# Mutating a nanobody against a DUF2849 domain-containing protein

The target, a DUF2849 domain-containing protein from Alphaproteobacteria: MSTLKHKGKGPQAMTANELVSGLNVWMTTDYGWSRDYADALLTEDDDQISIMDETAKAEEFANTVVGAYFIDTVDGKPARYRERFRTHGPSYDTAALINQERV

The starting nanobody, numbered sequentially along its chain: QVKLQESGGGLVQPGESLTLSCAVSVRNFHVLDMGWYRQAPGKQREMVASIKRKGETDYLDSVKGRFTVSRDNTKNTVKLQMNSLKPEDTAIYYCNAEILEGRDRVNYWGQGTQVTVSS

This is the structural model for those sequences.
């Protein structure tokens, strides 16, 4: 049974978590990190993807971030539903949403 | 933000050697493509040597076999070893860093260091 290994649909983004805070971060266009998804580098350029991967490995080795991985994007947003929650910054309050009325 | 500072220039006799050094202030030096350019009075700036982030090098034909570019990713430095110097190598030498940021190919330049080979 063959398994599809490639999932490179559309521009790629890199996400991780800050080691100290645990907060979700996104690799920026200058290969830094931001908690704001609006600053994320979205790219299909293979050389940039290679730079992003090498940078993420260096940042994991340096214990700046953990759990770095690529995601697919569509129309500037994470393609998978689960990653869309990662785009909500520190001001997102899931508890407030849960406290809203239920039917 | 990338900042570059060249050093090691000076006045030498033909046939002598110099080592130029470029100290680079940046968070992730390993992602930069680096190079050395030179400009003599009345001439256009020309690439002398380049070293890609993955280590691939290229040289101006007139310096091949005499000049060697190298990089140290742990010290954020690029060096140009210049052997068998000739009067025609006299120029201001500039360190350059290049990277694709978003969709823009961005270049950063040092202030330059003078190399003078007396005749």
């Amino acid at each position: 049974m063959s398994t599809l290994k490639h999932k490179g649909k559309g521009p790629q983004a890199m996400t991780a978590n800050e080691l100290v805070s645990g907060l979700n971060v996104w690799m920026t266009t200058d290969y830094g990190w931001s908690r704001d998804y609006a600053d994320a580098l979205l790219t299909e350029d293979d050389d940039q993807i290679s730079i992003m991967d090498e940078t993420a490995k260096a940042e994991e080795f340096a214990n700046t971030v953990v759990g770095a991985y690529f995601i697919d994007t569509v129309d500037g947003k994470p393609a998978r539903y689960r990653e869309r929650f990662r785009t909500h910054g520190p001001s997102y309050d899931t508890a407030a949403l849960i406290n809203q009325e239920r039917v | 933000q990338v900042k570059l500072q060249e050093s090691g220039g000076g006045l030498v006799q033909p046939g002598e050697s110099l080592t130029l050094s470029c100290a680079v202030s940046v968070r992730n030096f390993h992602v930069l493509d680096m190079g050395w350019y030179r400009q003599a009075p009345g001439k256009q700036r020309e690439m002398v040597a380049s070293i890609k982030r993955k280590g691939e090098t290229d040289y101006l034909d007139s310096v091949k076999g005499r000049f060697t570019v190298s990089r140290d990713n742990t010290k954020n430095t690029v060096k140009l070893q210049m052997n068998s110097l000739k009067p025609e190598d006299t120029a201001i030498y500039y360190c350059n860093a290049e990277i694709l940021e978003g969709r823009d190919r961005v270049n950063y330049w040092g202030q330059g260091t003078q190399v003078t080979v007396s005749s």

Every structure and binding outcome described here was computed rather than measured.

## Round 1: N28→H

N28, in the binder's CDR1, only grazed target T55 and E59. The N28→H variant was predicted to bind better, and it became the template, the design on which further mutations were made. H28 rested against both residues and hydrogen-bonded to E59, while binder R27 gained a hydrogen bond to target T64. The larger, polar ring probably bridged a gap that asparagine had left open.

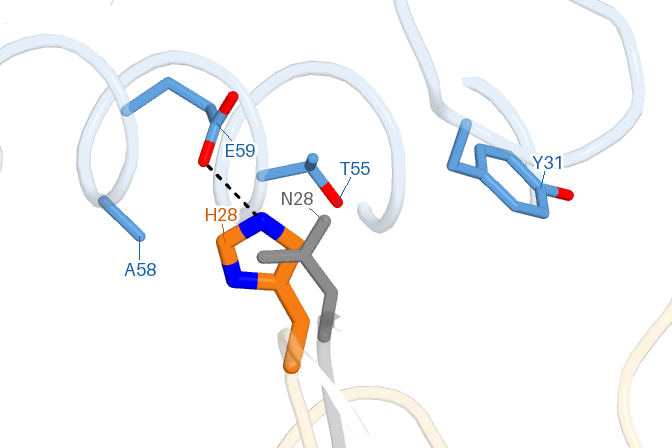
N28→H beside target Y31, T55, A58 and E59, with the old side chain gray, the new one orange and target residues blue. In every panel, a dashed line is a polar contact in that particular model; some don't hold up in repeat predictions, and the text doesn't count them.

## Round 2: R53→Y

Binder R53, in CDR2, formed salt bridges with target D47 and E54, hydrogen-bonded to S50 and lay against I51. Relative to the template, R53→Y greatly weakened the predicted association. Tyrosine kept the S50 bond and touched I51 and E54, but both salt bridges vanished, as did the hydrogen bonds from binder R27 and H28. A neutral ring was probably a poor partner for this acidic stretch of helix.

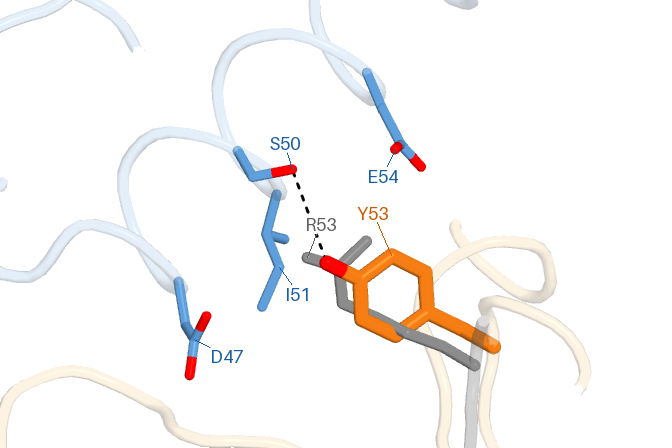
R53→Y with target D47, S50, I51 and E54.

## Round 3: G102→S

Binder G102, in CDR3, used its backbone to hydrogen-bond with target Q48 and with the backbone of T29. With G102→S, the complex was expected to form far less readily. No reliable binding arrangement emerged. Glycine permits close approaches and backbone angles that other residues resist, and this loop may have needed either.

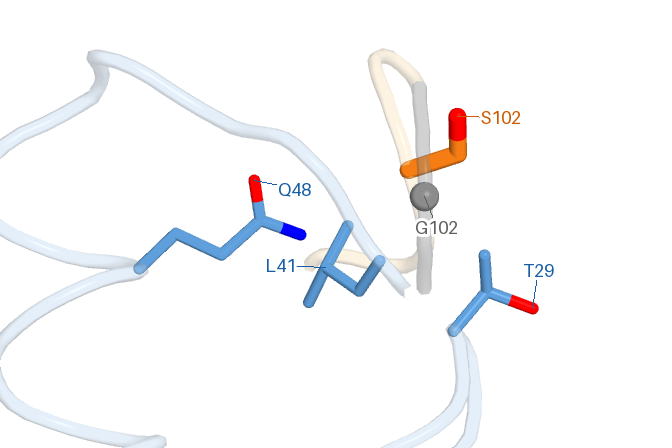
G102→S near target T29, L41 and Q48.

## Round 4: L100→F

Binder L100, also in CDR3, leaned on target Q48 and made a backbone hydrogen bond to target Y31. The predicted outcome of L100→F was a loss in engagement. Phenylalanine kept both contacts and reached D45, and binder H30 gained a hydrogen bond to target T55. However, binder I99 lost touch with target I51, and binder E101 with target D30. The ring may have displaced its loop neighbors at a cost that the new contacts did not repay.

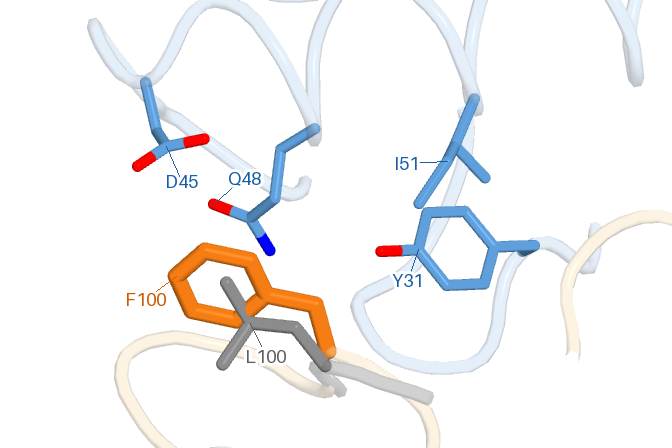
L100→F among target Y31, D45, Q48 and I51.

## Round 5: G102→Y

Tyrosine replaced the binder glycine whose backbone bonded to target T29 and Q48. The computed verdict on G102→Y was a large loss. The variant could not be placed on the target with confidence, plausibly because a bulky ring had no room where the chains ran so close.

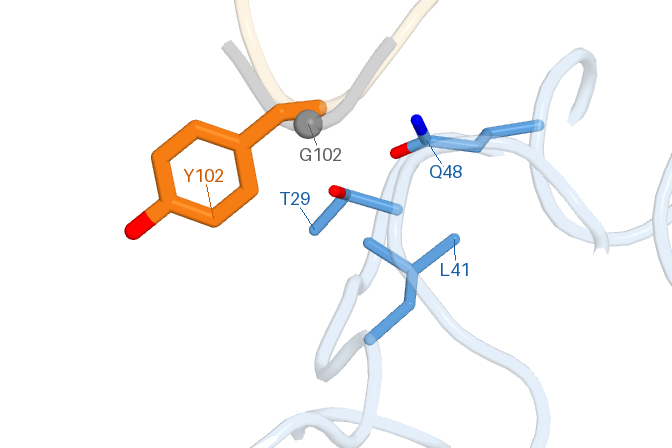
G102→Y alongside target T29, L41 and Q48.

## Round 6: R53→N

Asparagine replaced the binder arginine that paired with target D47 and E54. R53→N was predicted to make a far poorer binder than the template, and the modelled complex was too uncertain to interpret. Although polar, asparagine is short and uncharged, so it probably could not span the two acids.

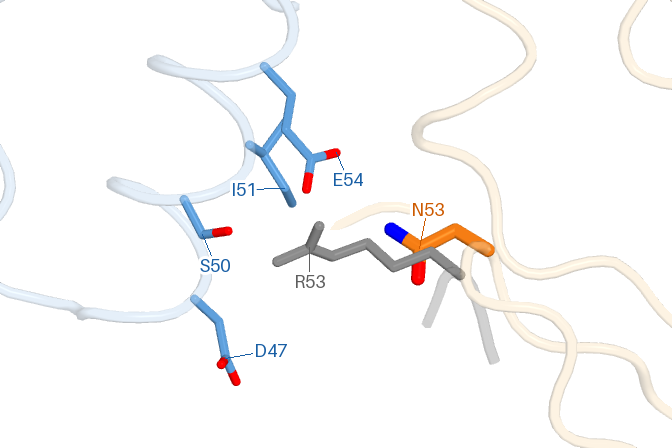
R53→N facing target D47, S50, I51 and E54.

## Round 7: R27→K

Binder R27, in CDR1, made a salt bridge with target E59 and a hydrogen bond to T64. The R27→K variant was predicted to bind worse. Lysine only brushed E59 and missed T64, and binder I99 lost its contact with target I51. Charge alone was apparently insufficient: arginine reaches farther, and its guanidinium group can donate hydrogen bonds in several directions.

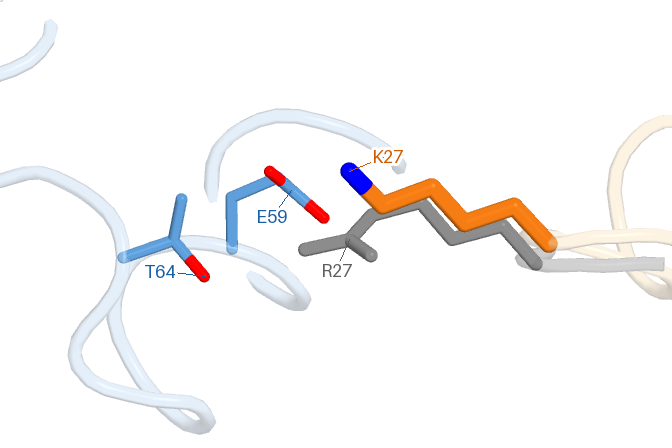
R27→K with target E59 and T64.

## Round 8: V31→L

Binder V31, in CDR1, made a hydrophobic contact with target I51. Compared with the template, V31→L sharply weakened the predicted association, leaving no trustworthy model of the complex. Leucine is also hydrophobic, but it branches one carbon farther from the backbone than valine, so shape was the likely problem.

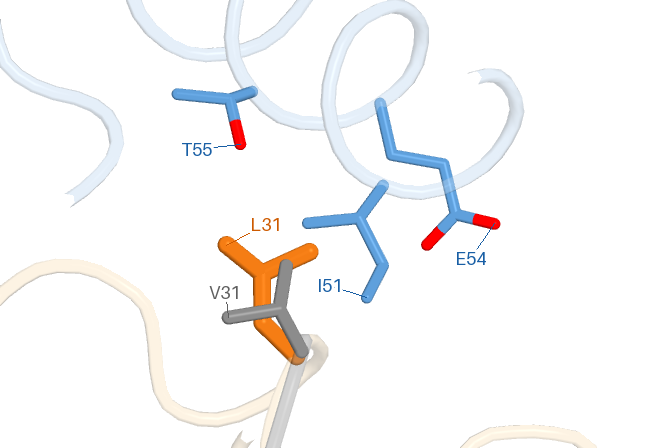
V31→L near target I51, E54 and T55.

## Round 9: R53→W

Tryptophan was tried in place of binder R53, the partner of target D47, S50, I51 and E54. With R53→W, the complex was expected to form less readily. The indole lay across S50, I51 and E54 without the salt bridges or hydrogen bond, and binder H28 lost its contacts with target T55 and E59. The broad ring may have compensated in part, since the setback was smaller than with tyrosine or asparagine.

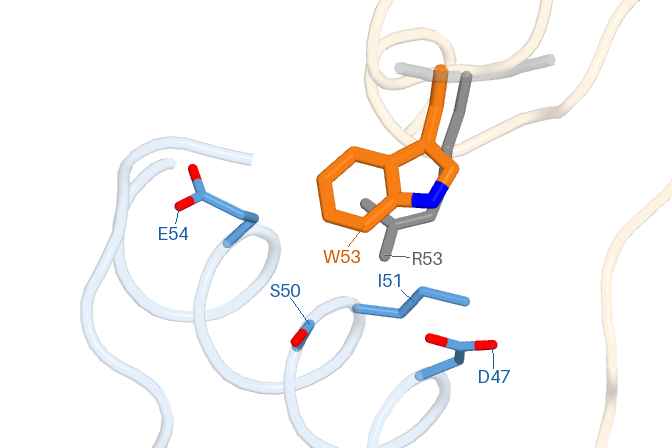
R53→W beside target D47, S50, I51 and E54.

## Round 10: R27→G

This mutation removed the binder side chain that held target E59 and T64. The predicted outcome of R27→G was a large loss, with no dependable placement of the binder. Glycine gave up even the charge that lysine had retained and may also have loosened CDR1, which could explain the steeper fall.

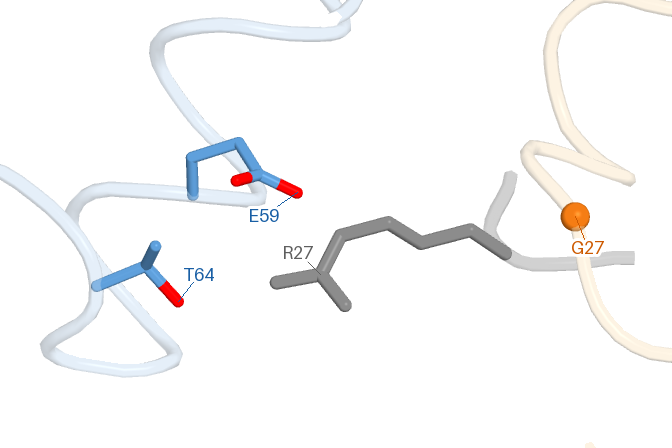
R27→G near target E59 and T64.

## Round 11: G102→A

Alanine added just a methyl group to binder G102, the backbone partner of target T29 and Q48. The computed verdict on G102→A was a heavy loss. A102 kept the Q48 bond but merely touched T29, without the backbone pairing. Binder H30 gained a hydrogen bond to target T55, while binder I99 parted from target I51. Even a methyl group apparently disturbed the close fit of the backbones.

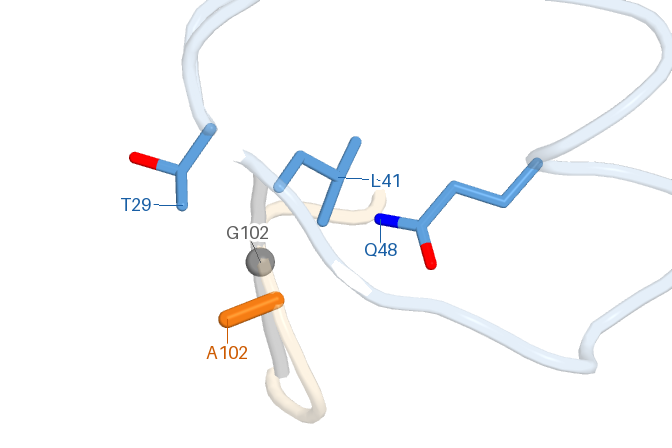
G102→A with target T29, L41 and Q48.

## Round 12: R53→H

Histidine took the place of binder R53 between target D47 and E54. R53→H was predicted to give a much poorer binder than the template, and no convincing complex was found. Histidine is shorter than arginine and mostly neutral at physiological pH, so it probably could not sustain the salt bridges.

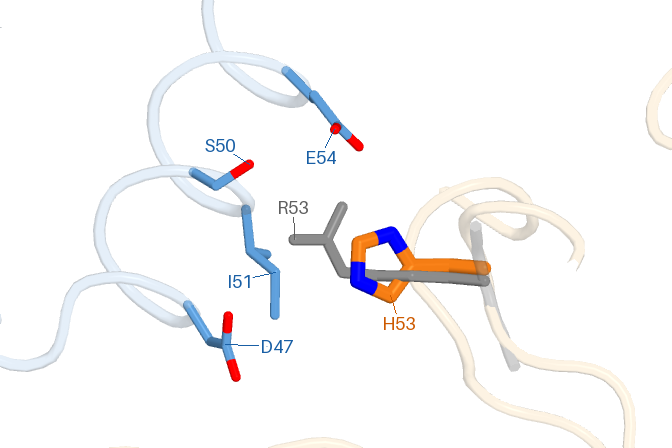
R53→H among target D47, S50, I51 and E54.

## Round 13: V31→K

Lysine replaced binder V31, which rested on target I51. The V31→K variant was predicted to bind far worse, and its position on the target remained uncertain. Although target E54 was nearby, a long, charged side chain probably suited this small hydrophobic site poorly.

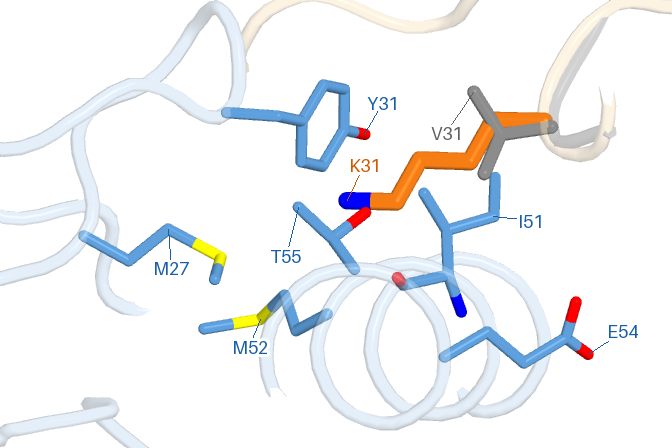
V31→K laid onto the earlier design's pose, with target M27, Y31, I51, M52, E54 and T55.

## Round 14: G102→H

Histidine was substituted for binder G102, where the backbone met target T29 and Q48. Relative to the template, G102→H greatly weakened the predicted association and yielded no credible binding geometry. Serine, tyrosine, alanine and histidine had now all fared badly, suggesting that the trouble lay in having a side chain here at all.

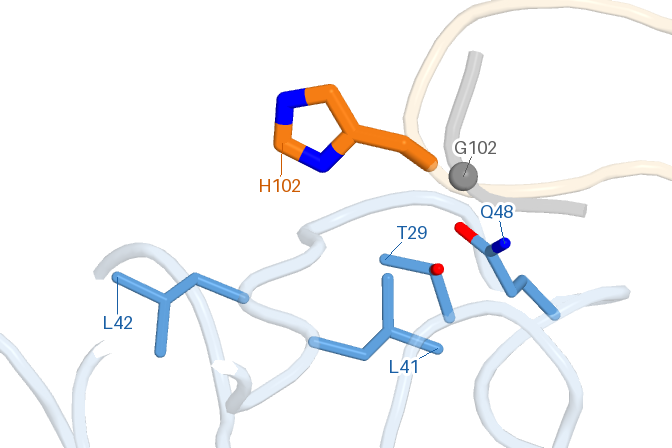
G102→H near target T29, L41, L42 and Q48.

## Round 15: V31→I

Isoleucine added one carbon to binder V31, the neighbor of target I51. With V31→I, the complex was expected to form more readily, and this variant became the template. I31 kept the I51 contact and also reached target Y31. Unlike leucine, isoleucine shares valine's branch at the β-carbon, so it probably preserved the original fit while filling adjacent space.

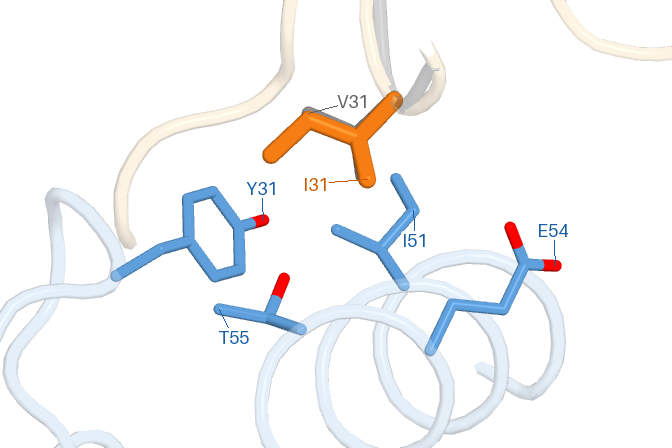
V31→I with target Y31, I51, E54 and T55.

## Round 16: I31→P

Binder I31 now sat against target Y31 and I51. The predicted outcome of I31→P was a large loss of engagement, and the modelled arrangement was unreliable. Proline has less reach, lacks a backbone NH and restricts the chain, so it may have both vacated the site and distorted CDR1.

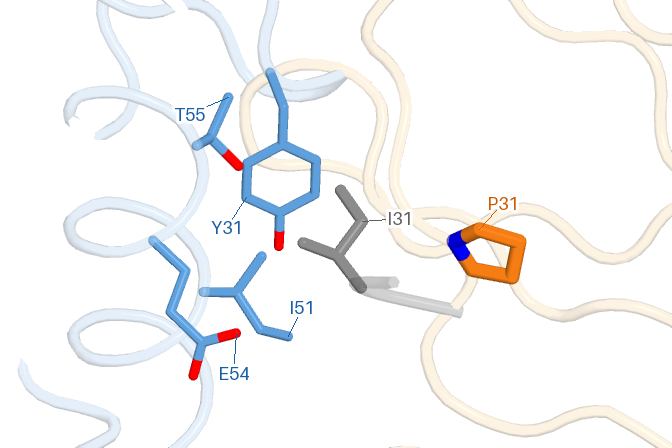
I31→P laid onto the earlier design's pose, with target Y31, I51, E54 and T55.

## Round 17: I31→F

Phenylalanine replaced binder I31 at its contact with target Y31 and I51. The computed verdict on I31→F was a severe loss, with no well-defined complex. The ring was probably too bulky, which again pointed to a site selective for shape as well as hydrophobicity.

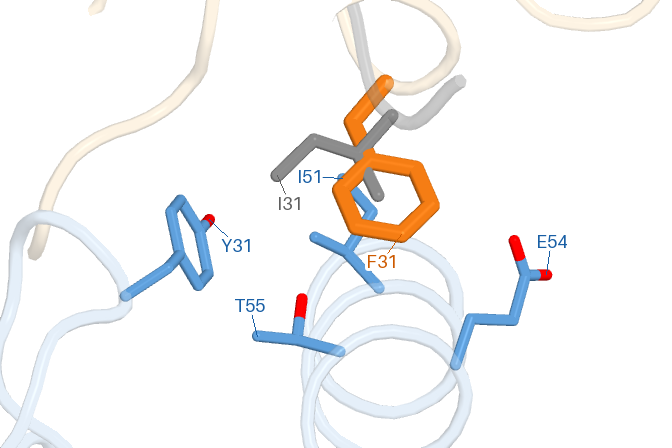
I31→F beside target Y31, I51, E54 and T55.

## Round 18: H30→F

Binder H30, in CDR1, made only glancing contact with target E54 and A58. H30→F was predicted to give a better binder, and it became the template. F30 settled against both residues. The larger, less polar ring probably covered the methyl group of A58 and the aliphatic part of E54 more effectively.

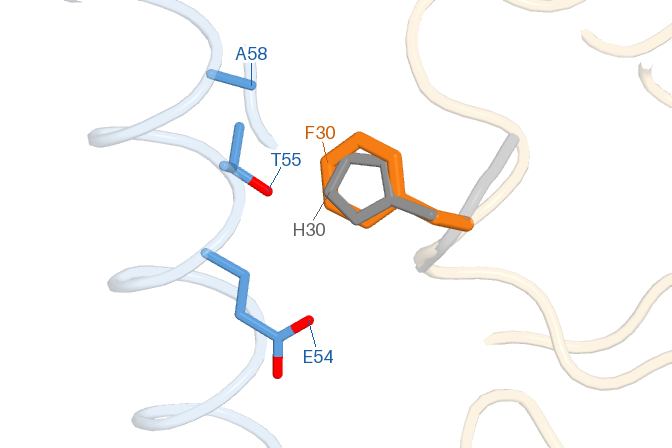
H30→F near target E54, T55 and A58.

## Round 19: L100→Y

In this template, binder L100 lay against target Q48 and made backbone hydrogen bonds to both Y31 and Q48. The L100→Y variant was predicted to bind worse. Tyrosine retained the Y31 bond and still touched Q48, but lost the hydrogen bond to it. As with phenylalanine, an aromatic ring may have nudged CDR3 out of position.

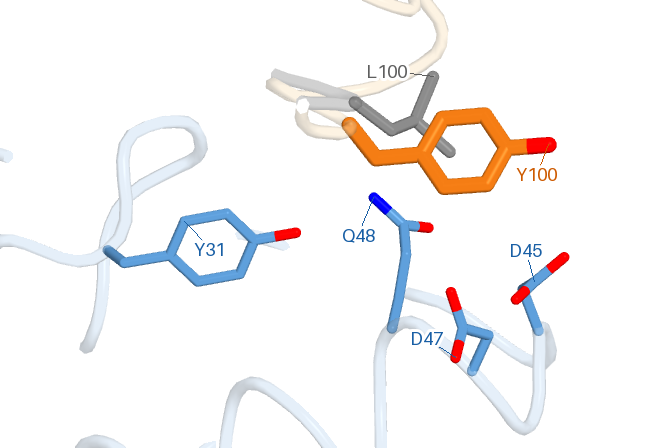
L100→Y among target Y31, D45, D47 and Q48.

## The final design

The best design carried N28→H, H30→F and V31→I, all in CDR1. It was predicted to bind far better than the starting nanobody, and its interface was modelled with confidence.

Its sequence: QVKLQESGGGLVQPGESLTLSCAVSVRHFFILDMGWYRQAPGKQREMVASIKRKGETDYLDSVKGRFTVSRDNTKNTVKLQMNSLKPEDTAIYYCNAEILEGRDRVNYWGQGTQVTVSS

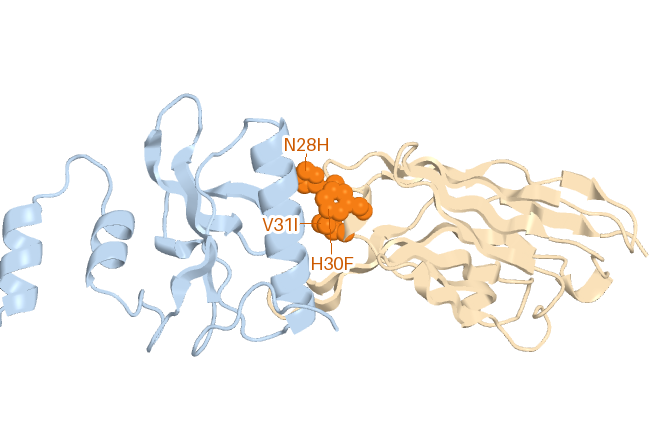
The whole final complex, with the target pale blue, the binder pale orange and the side chains that differ from the start as orange spheres.

## What this target wants from a binder

The predictions favored arginine at two binder positions: 53, pairing with target D47 and E54, and 27, holding target E59 and T64. Neutral replacements were disfavored at both, and even lysine fell short at 27.

Along the same target helix, they favored closely fitting CDR1 side chains: histidine at binder position 28 to hydrogen-bond with E59, phenylalanine at 30 to cover E54 and A58, and isoleucine at 31 to meet target Y31 and I51. Position 31 appeared to need a β-branched hydrophobic residue, with leucine, phenylalanine, lysine and proline all to be avoided.

In CDR3, the predictions favored glycine at 102 and leucine over aromatic rings at 100, preserving backbone hydrogen bonds to target T29, Y31 and Q48. Binder I99 lay against target Y31 and I51, and binder E101 against target D30, though neither was varied. Overall, the computed gains came from filling out light contacts while leaving the salt bridges and backbone hydrogen bonds intact.